The binder covers a mostly helical surface of RNA polymerase subunit sigma-70 from Flavobacteriales. This surface combines a patch of leucine and valine side chains, several aromatic rings, and an acidic stretch where a loop runs into a helix.

Target sequence: MHGTPSQPEWLEDLVHPAGLKREQAFAAMMGAWHIPIYSFLRSMLNEHDDAADATQETFVQVFRSIATFRGEAKFSTWLYAIARRKGLDALRSRKQLALRNAHPDAADWETRLEADPFFDGDEAERKLYAALQLLPARQREVFTLRYFQEMPYADIAELTGTSEGAAKASYFHAKNKVQAHLASSAD

The starting design is a 67-residue minibinder: MYEERFEEAKRRYREVPEPSIRAARLLNVLKYLFDGIRSARSERKRRKVQSQYDRAAAKFERALAAS

Predicted starting complex, target first:
Amino acid sequence: MHGTPSQPEWLEDLVHPAGLKREQAFAAMMGAWHIPIYSFLRSMLNEHDDAADATQETFVQVFRSIATFRGEAKFSTWLYAIARRKGLDALRSRKQLALRNAHPDAADWETRLEADPFFDGDEAERKLYAALQLLPARQREVFTLRYFQEMPYADIAELTGTSEGAAKASYFHAKNKVQAHLASSAD
Amino acid sequence: MYEERFEEAKRRYREVPEPSIRAARLLNVLKYLFDGIRSARSERKRRKVQSQYDRAAAKFERALAAS
């Protein structure tokens, strides 16, 4: 019978600085987290270059800040807090503001995704990601964290500075909207 | 059963050390379509969403194998 699942070997080396050992640990951390972080930022920004840039900025900030991580929160929650900040910063760009101020509907988002060479999805994938963009920003954030990352409501509340009750309500409303979009499109 | 199929897809995804962005996105789509199957209110809509799930699942299997 096995005990508790092993912690990643790189985590201890990452938080305790040591020359080459720290650099190797950082590379391992990026290998484990690059895709989850990009996916989170893609759902927020829905544009490859912006999501890729925010992902890079996230890991640059992680490198600069890892010495301040004391293990009082989960590493994942700490990491998502940095990613969240970089994504919110990116939403204030002229490109993202112009995109949002046009108030695109579902069809507009689906067309944009269909034309995106870095989004090789079919109709169902385009419908899902378009539906995410129609959500109010707080609902989109909570939905992504809960539905796709399966983050506990307590962690979402800490990350977003809200209550568990507020996170549950936001998730409920977001899930209903996303499923209503699929149901209308399946006709 | 689509519930069993989706639980298996999640398990297989977790077993891959560094799954691709494509595989990660397709797993999210499978969850979305599975929930759609469960909530479908007509047999016609359910069959359409099931067909979408089957196509996405095939793509997921290929993306996971390539990871």

All structures and binding effects described here are computed predictions, not laboratory measurements. Each round makes substitutions in the baseline, the best binder so far, and is judged against it.

## Round 1: positions 25 and 28

The binder's second helix takes two substitutions, arginine 25 to tyrosine and asparagine 28 to tyrosine. Arg25 lies against target Phe119 and Tyr129 and forms a salt bridge with Asp120, while Asn28 hydrogen-bonds to target Tyr129 and touches Phe148.

The pair is expected to reduce affinity sharply. The variant cannot be placed reliably, perhaps because two bulky rings fit poorly where polar contacts stood.

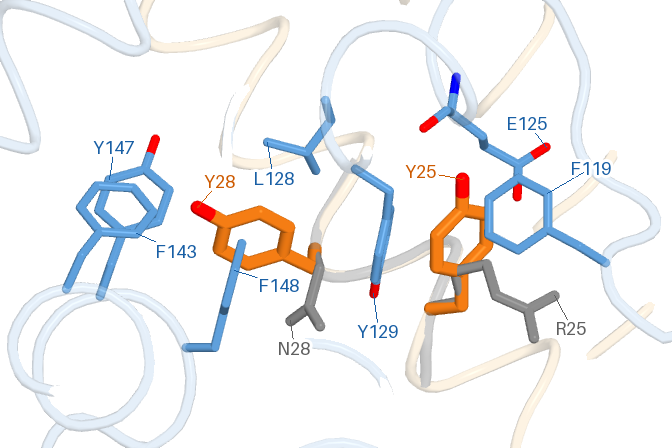
Arginine 25 to tyrosine and asparagine 28 to tyrosine, overlaid on the earlier pose, with old side chains gray, new ones orange, and target residues including Phe119, Tyr129 and Phe148 blue. Dashes in these pictures mark polar contacts in a single prediction; the text counts only contacts that most of the models share.

## Round 2: positions 41 and 52

This round changes arginine 41 to lysine and glutamine 52 to leucine. Arg41 sits in a loop without lasting target contact, and Gln52, on the third helix, grazes target Leu182.

Together they are expected to enhance affinity, and both enter the baseline. Neither position gains contacts, although the backbone of binder Tyr32 now hydrogen-bonds to target Gln179. Leucine may suit its nonpolar neighbor better, but the contacts offer no clear explanation.

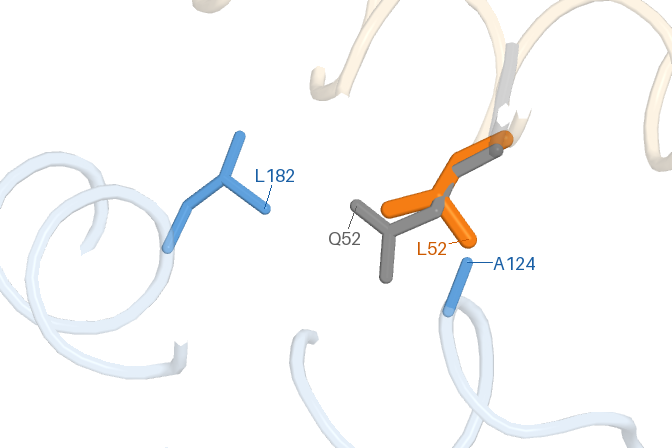
Glutamine 52 to leucine, beside target Ala124 and Leu182.

## Round 3: positions 45 and 59

The substitutions are lysine 45 to arginine and lysine 59 to alanine, both on the third helix. Lys45 brushes target Ala183, and Lys59 forms a salt bridge with target Asp122.

A large reduction in affinity is expected, and no dependable binding pose emerges. Losing the charge pair is a plausible cause, though the arginine could also contribute.

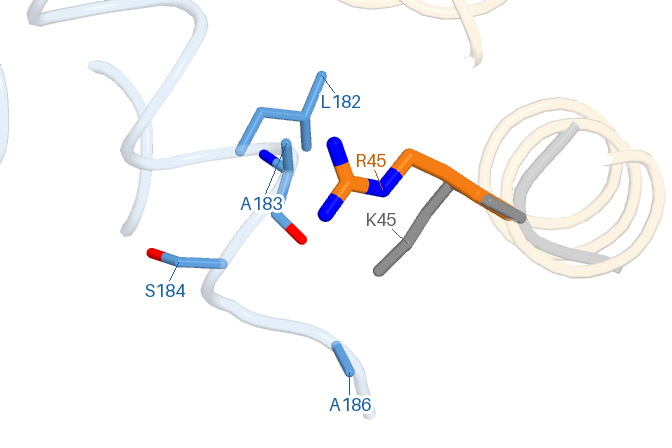
Lysine 45 to arginine, overlaid on the earlier pose near target Ala183 and Ala186.

## Round 4: positions 29 and 35

On the second helix, the changes are valine 29 to threonine and aspartate 35 to lysine. Val29 rests on target Ala124 and Glu125. Asp35 hydrogen-bonds to target Tyr147 and pairs with Lys175.

This variant is expected to have much reduced affinity. Thr29 keeps the valine's contacts, while Lys35 still touches Tyr147 but loses both polar interactions. Placing a positive charge near target Lys175 is the likelier problem.

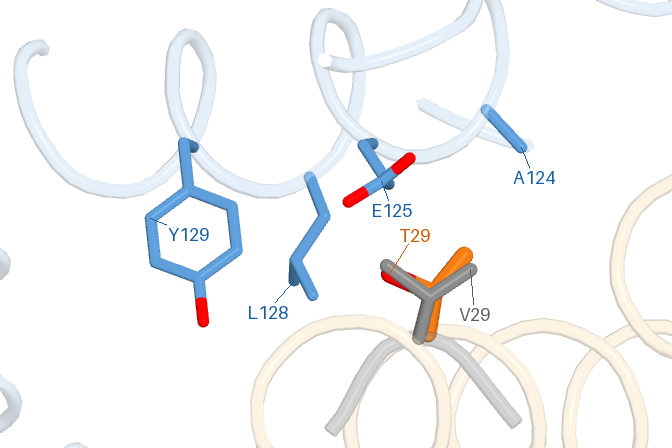
Valine 29 to threonine, with target Ala124, Glu125 and Leu128.

## Round 5: positions 25 and 26

Arginine 25 to isoleucine comes with leucine 26 to asparagine. In this baseline, Arg25 touches target Phe119 and Tyr129 and pairs with Glu125, against which binder Leu26 also rests.

The combination is expected to reduce affinity greatly. Ile25 contacts Glu125 and Tyr129 without a salt bridge, Asn26 only skims target Asp120 and Glu125, and binder Asn28 loses its hydrogen bond. Lost charge pairing and looser packing may both matter.

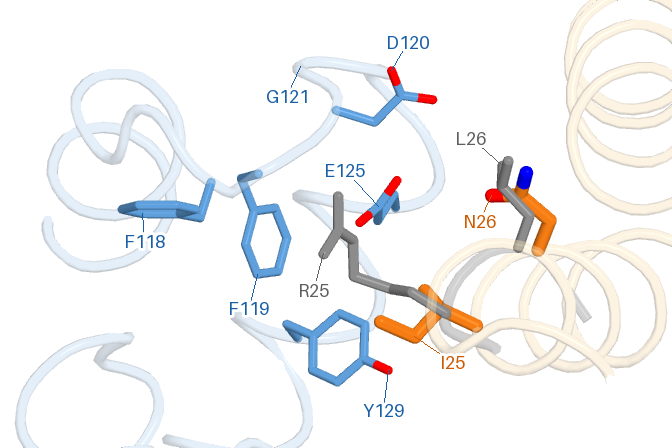
Arginine 25 to isoleucine and leucine 26 to asparagine, near target Phe119, Asp120, Glu125 and Tyr129.

## Round 6: positions 28 and 52

Here the substitutions are asparagine 28 to glutamine and leucine 52 to valine. Asn28 bonds to target Tyr129 and lies against Phe148, while Leu52 lightly touches target Leu182.

Expected affinity is strongly reduced, and the binder's placement becomes uncertain. Glutamine's extra carbon might push its amide out of position, but its effect cannot be separated from the valine's.

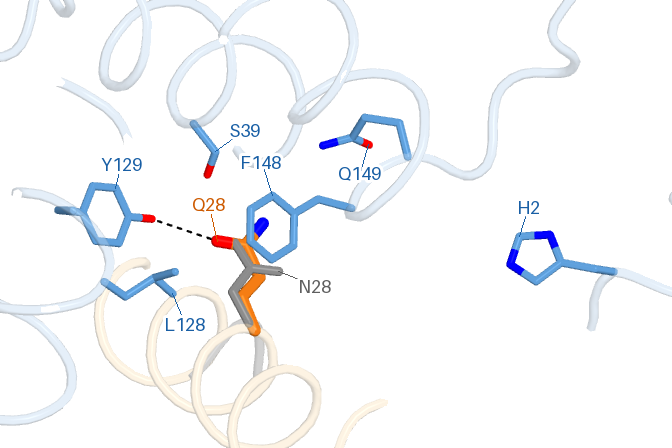
Asparagine 28 to glutamine, with target Tyr129 and Phe148.

## Round 7: positions 21 and 28

The round combines isoleucine 21 to phenylalanine with asparagine 28 to leucine. Ile21 sits against target Ile35 and Tyr38, and Asn28 meets target Tyr129 and Phe148.

These changes are expected to reduce affinity substantially. Phe21 keeps the same partners, and Leu28 touches Phe148 but cannot hydrogen-bond to Tyr129. Binder Lys31 and Asp35 lose their salt bridges, suggesting a shift along the helix. New links from binder Arg25 to target Asp120 and from the binder's Gly36 backbone to target Gln179 apparently do not compensate.

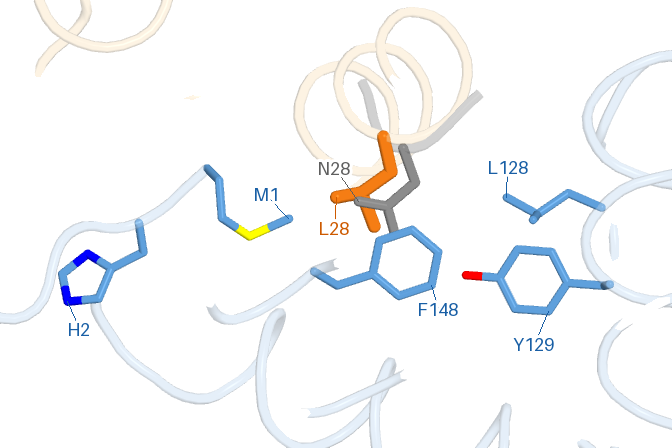
Asparagine 28 to leucine, with target Leu128, Tyr129 and Phe148.

## Round 8: positions 33 and 45

Leucine 33 to asparagine is paired with lysine 45 to phenylalanine. Leu33 nestles against target Ala124 and Leu182, whereas Lys45 hardly reaches target Ala183.

Affinity is expected to be far lower, and no trustworthy pose results. A polar amide probably suits this nonpolar patch poorly, although the phenylalanine may share the blame.

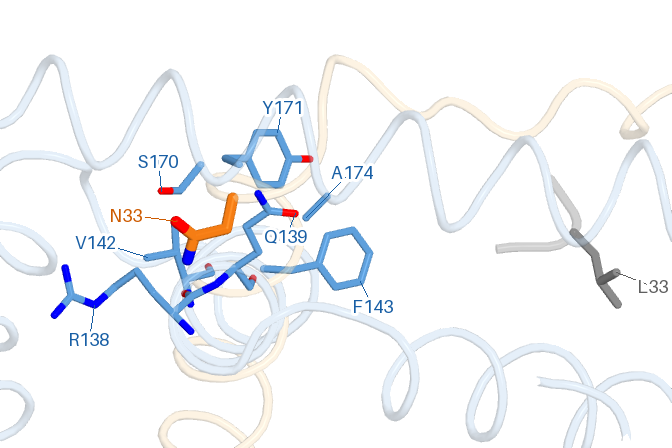
Leucine 33 to asparagine, overlaid on the earlier pose, with target Val142, Phe143 and Tyr171.

## Round 9: position 32

The only substitution is tyrosine 32 to phenylalanine. Tyr32 lies among target Leu128, Val178, Gln179 and Leu182, and its hydroxyl hydrogen-bonds to the backbone of Val178 and Leu182.

Removing that hydroxyl is expected to reduce affinity sharply. The ring keeps its neighbors, but the position's hydrogen bonds disappear, as does the one from binder Asn28. The third helix gains contacts with target Glu123, yet these seem unable to replace the hydroxyl's anchoring.

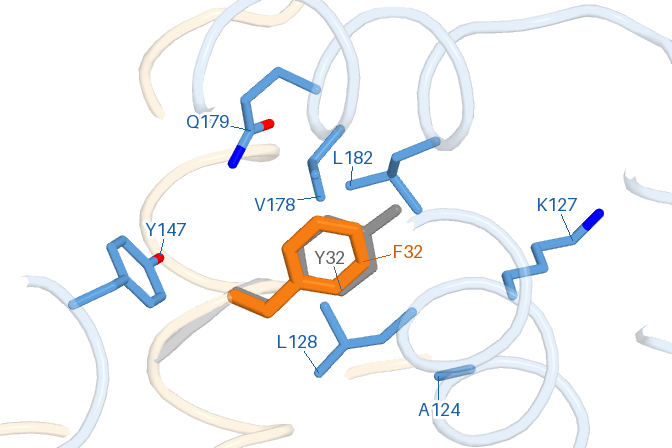
Tyrosine 32 to phenylalanine, among target Leu128, Val178, Gln179 and Leu182.

## Round 10: positions 32 and 36

Tyrosine 32 to phenylalanine now comes with glycine 36 to alanine. Tyr32 bonds to the target backbone as before, and Gly36, a helical turn away, grazes target Gln179 and Leu182.

The expected result is a large reduction in affinity, with no reliable pose. The missing hydroxyl could account for this, leaving the alanine's role unknown.

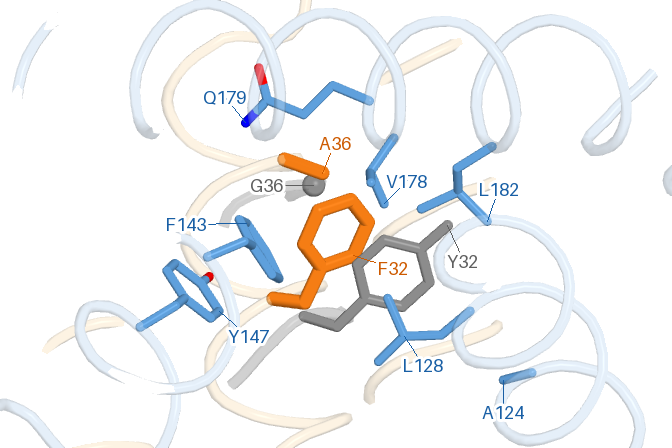
Tyrosine 32 to phenylalanine and glycine 36 to alanine, near target Val178, Gln179 and Leu182.

## Round 11: position 34

This round changes phenylalanine 34 to asparagine, at a second-helix position with no persistent target contact.

The substitution is expected to enhance affinity and joins the baseline. Asn34 makes no lasting contact either. Elsewhere, binder Lys48 gains a hydrogen bond to the backbone of target Asp187, and binder Leu26 eases away from target Glu125. The benefit appears indirect, and the contacts do not settle its cause.

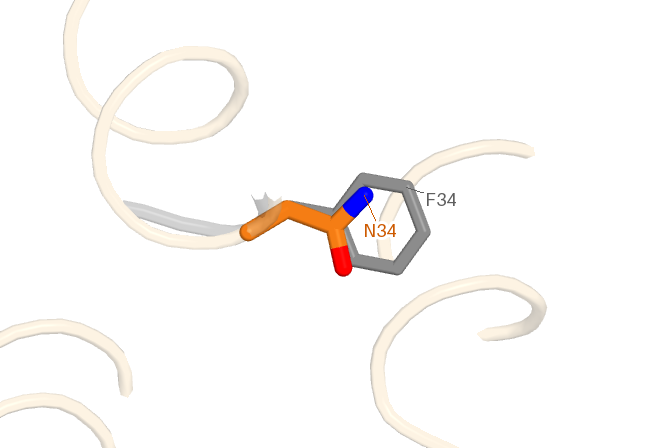
Phenylalanine 34 to asparagine, with no target residue near enough to draw.

## Round 12: position 31

The substitution is lysine 31 to glutamate. Lys31 lies against target Tyr147, shares hydrogen bonds with it, and forms a salt bridge with target Glu150.

Reversing the charge is expected to reduce affinity severely. The variant has no well-defined pose, but repulsion from Glu150 is a likely reason.

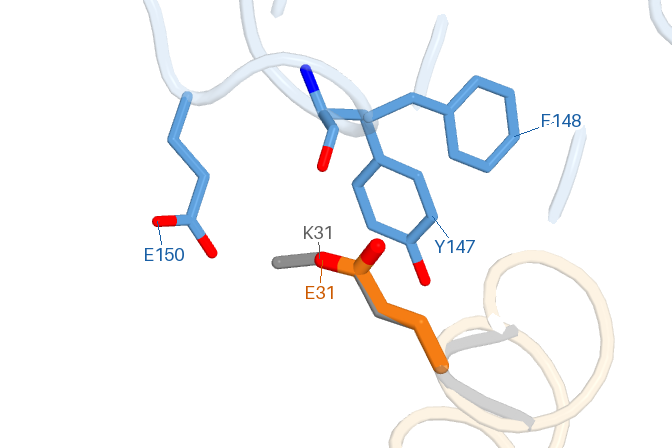
Lysine 31 to glutamate, overlaid on the earlier pose beside target Tyr147, Phe148 and Glu150.

## Round 13: positions 26 and 52

The changes are leucine 26 to tyrosine and leucine 52 to tyrosine. Leu26 now only brushes target Glu125, and Leu52 skims target Glu123 and Leu182.

The pair is expected to enhance affinity, and both are carried forward. Tyr26 hydrogen-bonds to target Asp120 and touches Asp122. Tyr52 hydrogen-bonds to target Glu123 and lies across Ala124, Lys127 and Leu182. Binder Arg22 also gains a salt bridge to Asp120, though binder Arg25 and Lys48 give up some contact. The longer side chains probably span gaps while offering hydroxyls to acidic partners, but neither can be credited alone.

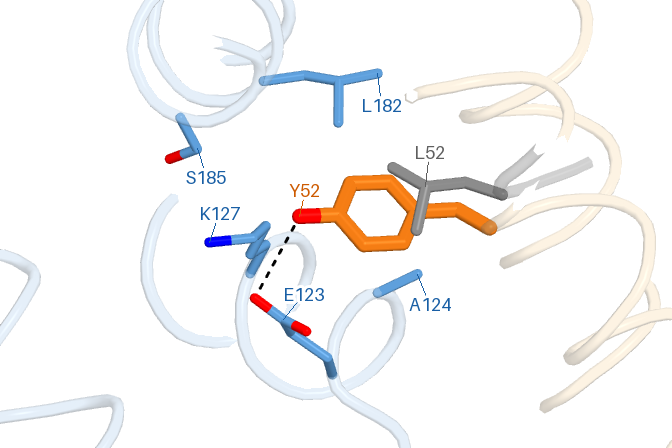
Leucine 52 to tyrosine, with target Glu123, Ala124, Lys127 and Leu182.

## Round 14: position 21

Isoleucine 21 to serine alters a residue that rests on target Tyr38.

It is expected to reduce affinity, so the baseline stands. Ser21 leaves Tyr38 and only grazes target Ile35, presumably being too small and polar to cover these hydrophobic side chains.

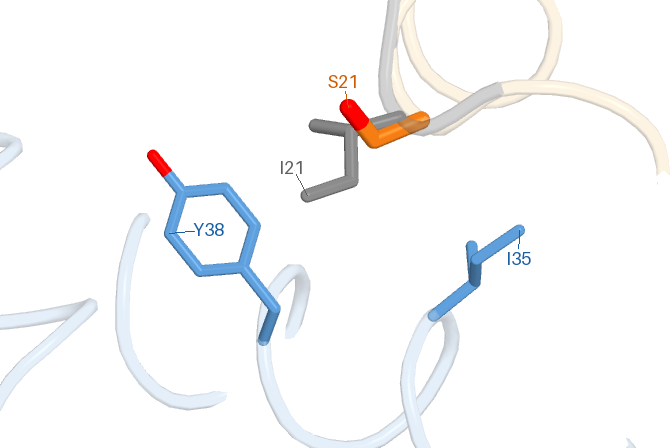
Isoleucine 21 to serine, near target Ile35 and Tyr38.

## Round 15: position 32

Tyrosine 32 to phenylalanine is made in the current baseline, where Tyr32 still contacts target Leu128 and hydrogen-bonds with Val178, Gln179 and Leu182.

Reduced affinity is expected, by a smaller margin than in round 9, and tyrosine stays. Phe32 retains most of the packing but loses the hydrogen bonds and the Gln179 contact, again pointing to the hydroxyl's value.

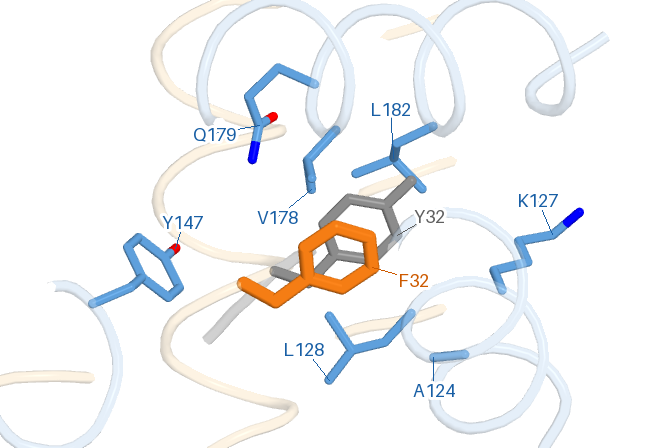
Tyrosine 32 to phenylalanine, with target Leu128, Val178 and Leu182.

## The resulting design

The best design comes from round 13 and is expected to have greatly enhanced affinity over the start, with a confidently predicted interface. It carries leucine 26 to tyrosine, phenylalanine 34 to asparagine, arginine 41 to lysine and, by way of leucine, glutamine 52 to tyrosine.

Final sequence: MYEERFEEAKRRYREVPEPSIRAARYLNVLKYLNDGIRSAKSERKRRKVQSYYDRAAAKFERALAAS

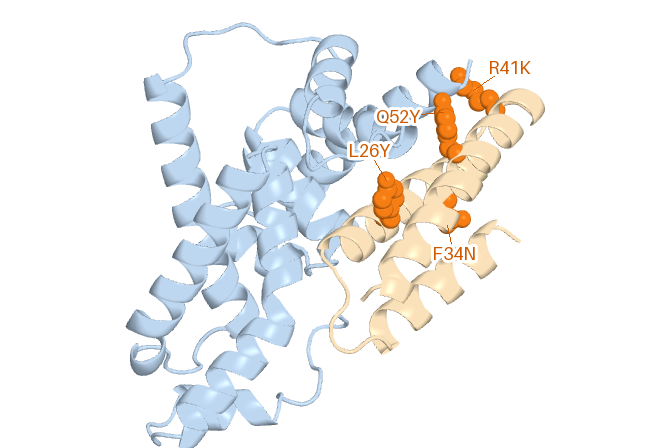
The whole final complex, with the target pale blue, the binder pale orange, and side chains that differ from the start as orange spheres.

## What the predictions favor

The binder's second helix carries most of the interface. The clearest preferences, from single substitutions, are tyrosine at 32 to bond with the target backbone, positively charged lysine at 31 facing target Glu150, and a sizeable hydrophobic residue at 21 against target Tyr38. Away from the contacts, asparagine is preferred to phenylalanine at 34.

Paired substitutions give less certain support to binder tyrosines at 26 and 52 reaching target Asp120 and Glu123, positive charges at binder positions 25 and 59 beside the acidic stretch, and binder Asp35 opposite target Lys175. They also favor keeping the binder's nonpolar Val29 and Leu33 and its compact Asn28.

The predictions argue against reversing charges in salt bridges, putting small polar residues on hydrophobic patches, enlarging position 28, or removing the hydroxyl of binder Tyr32.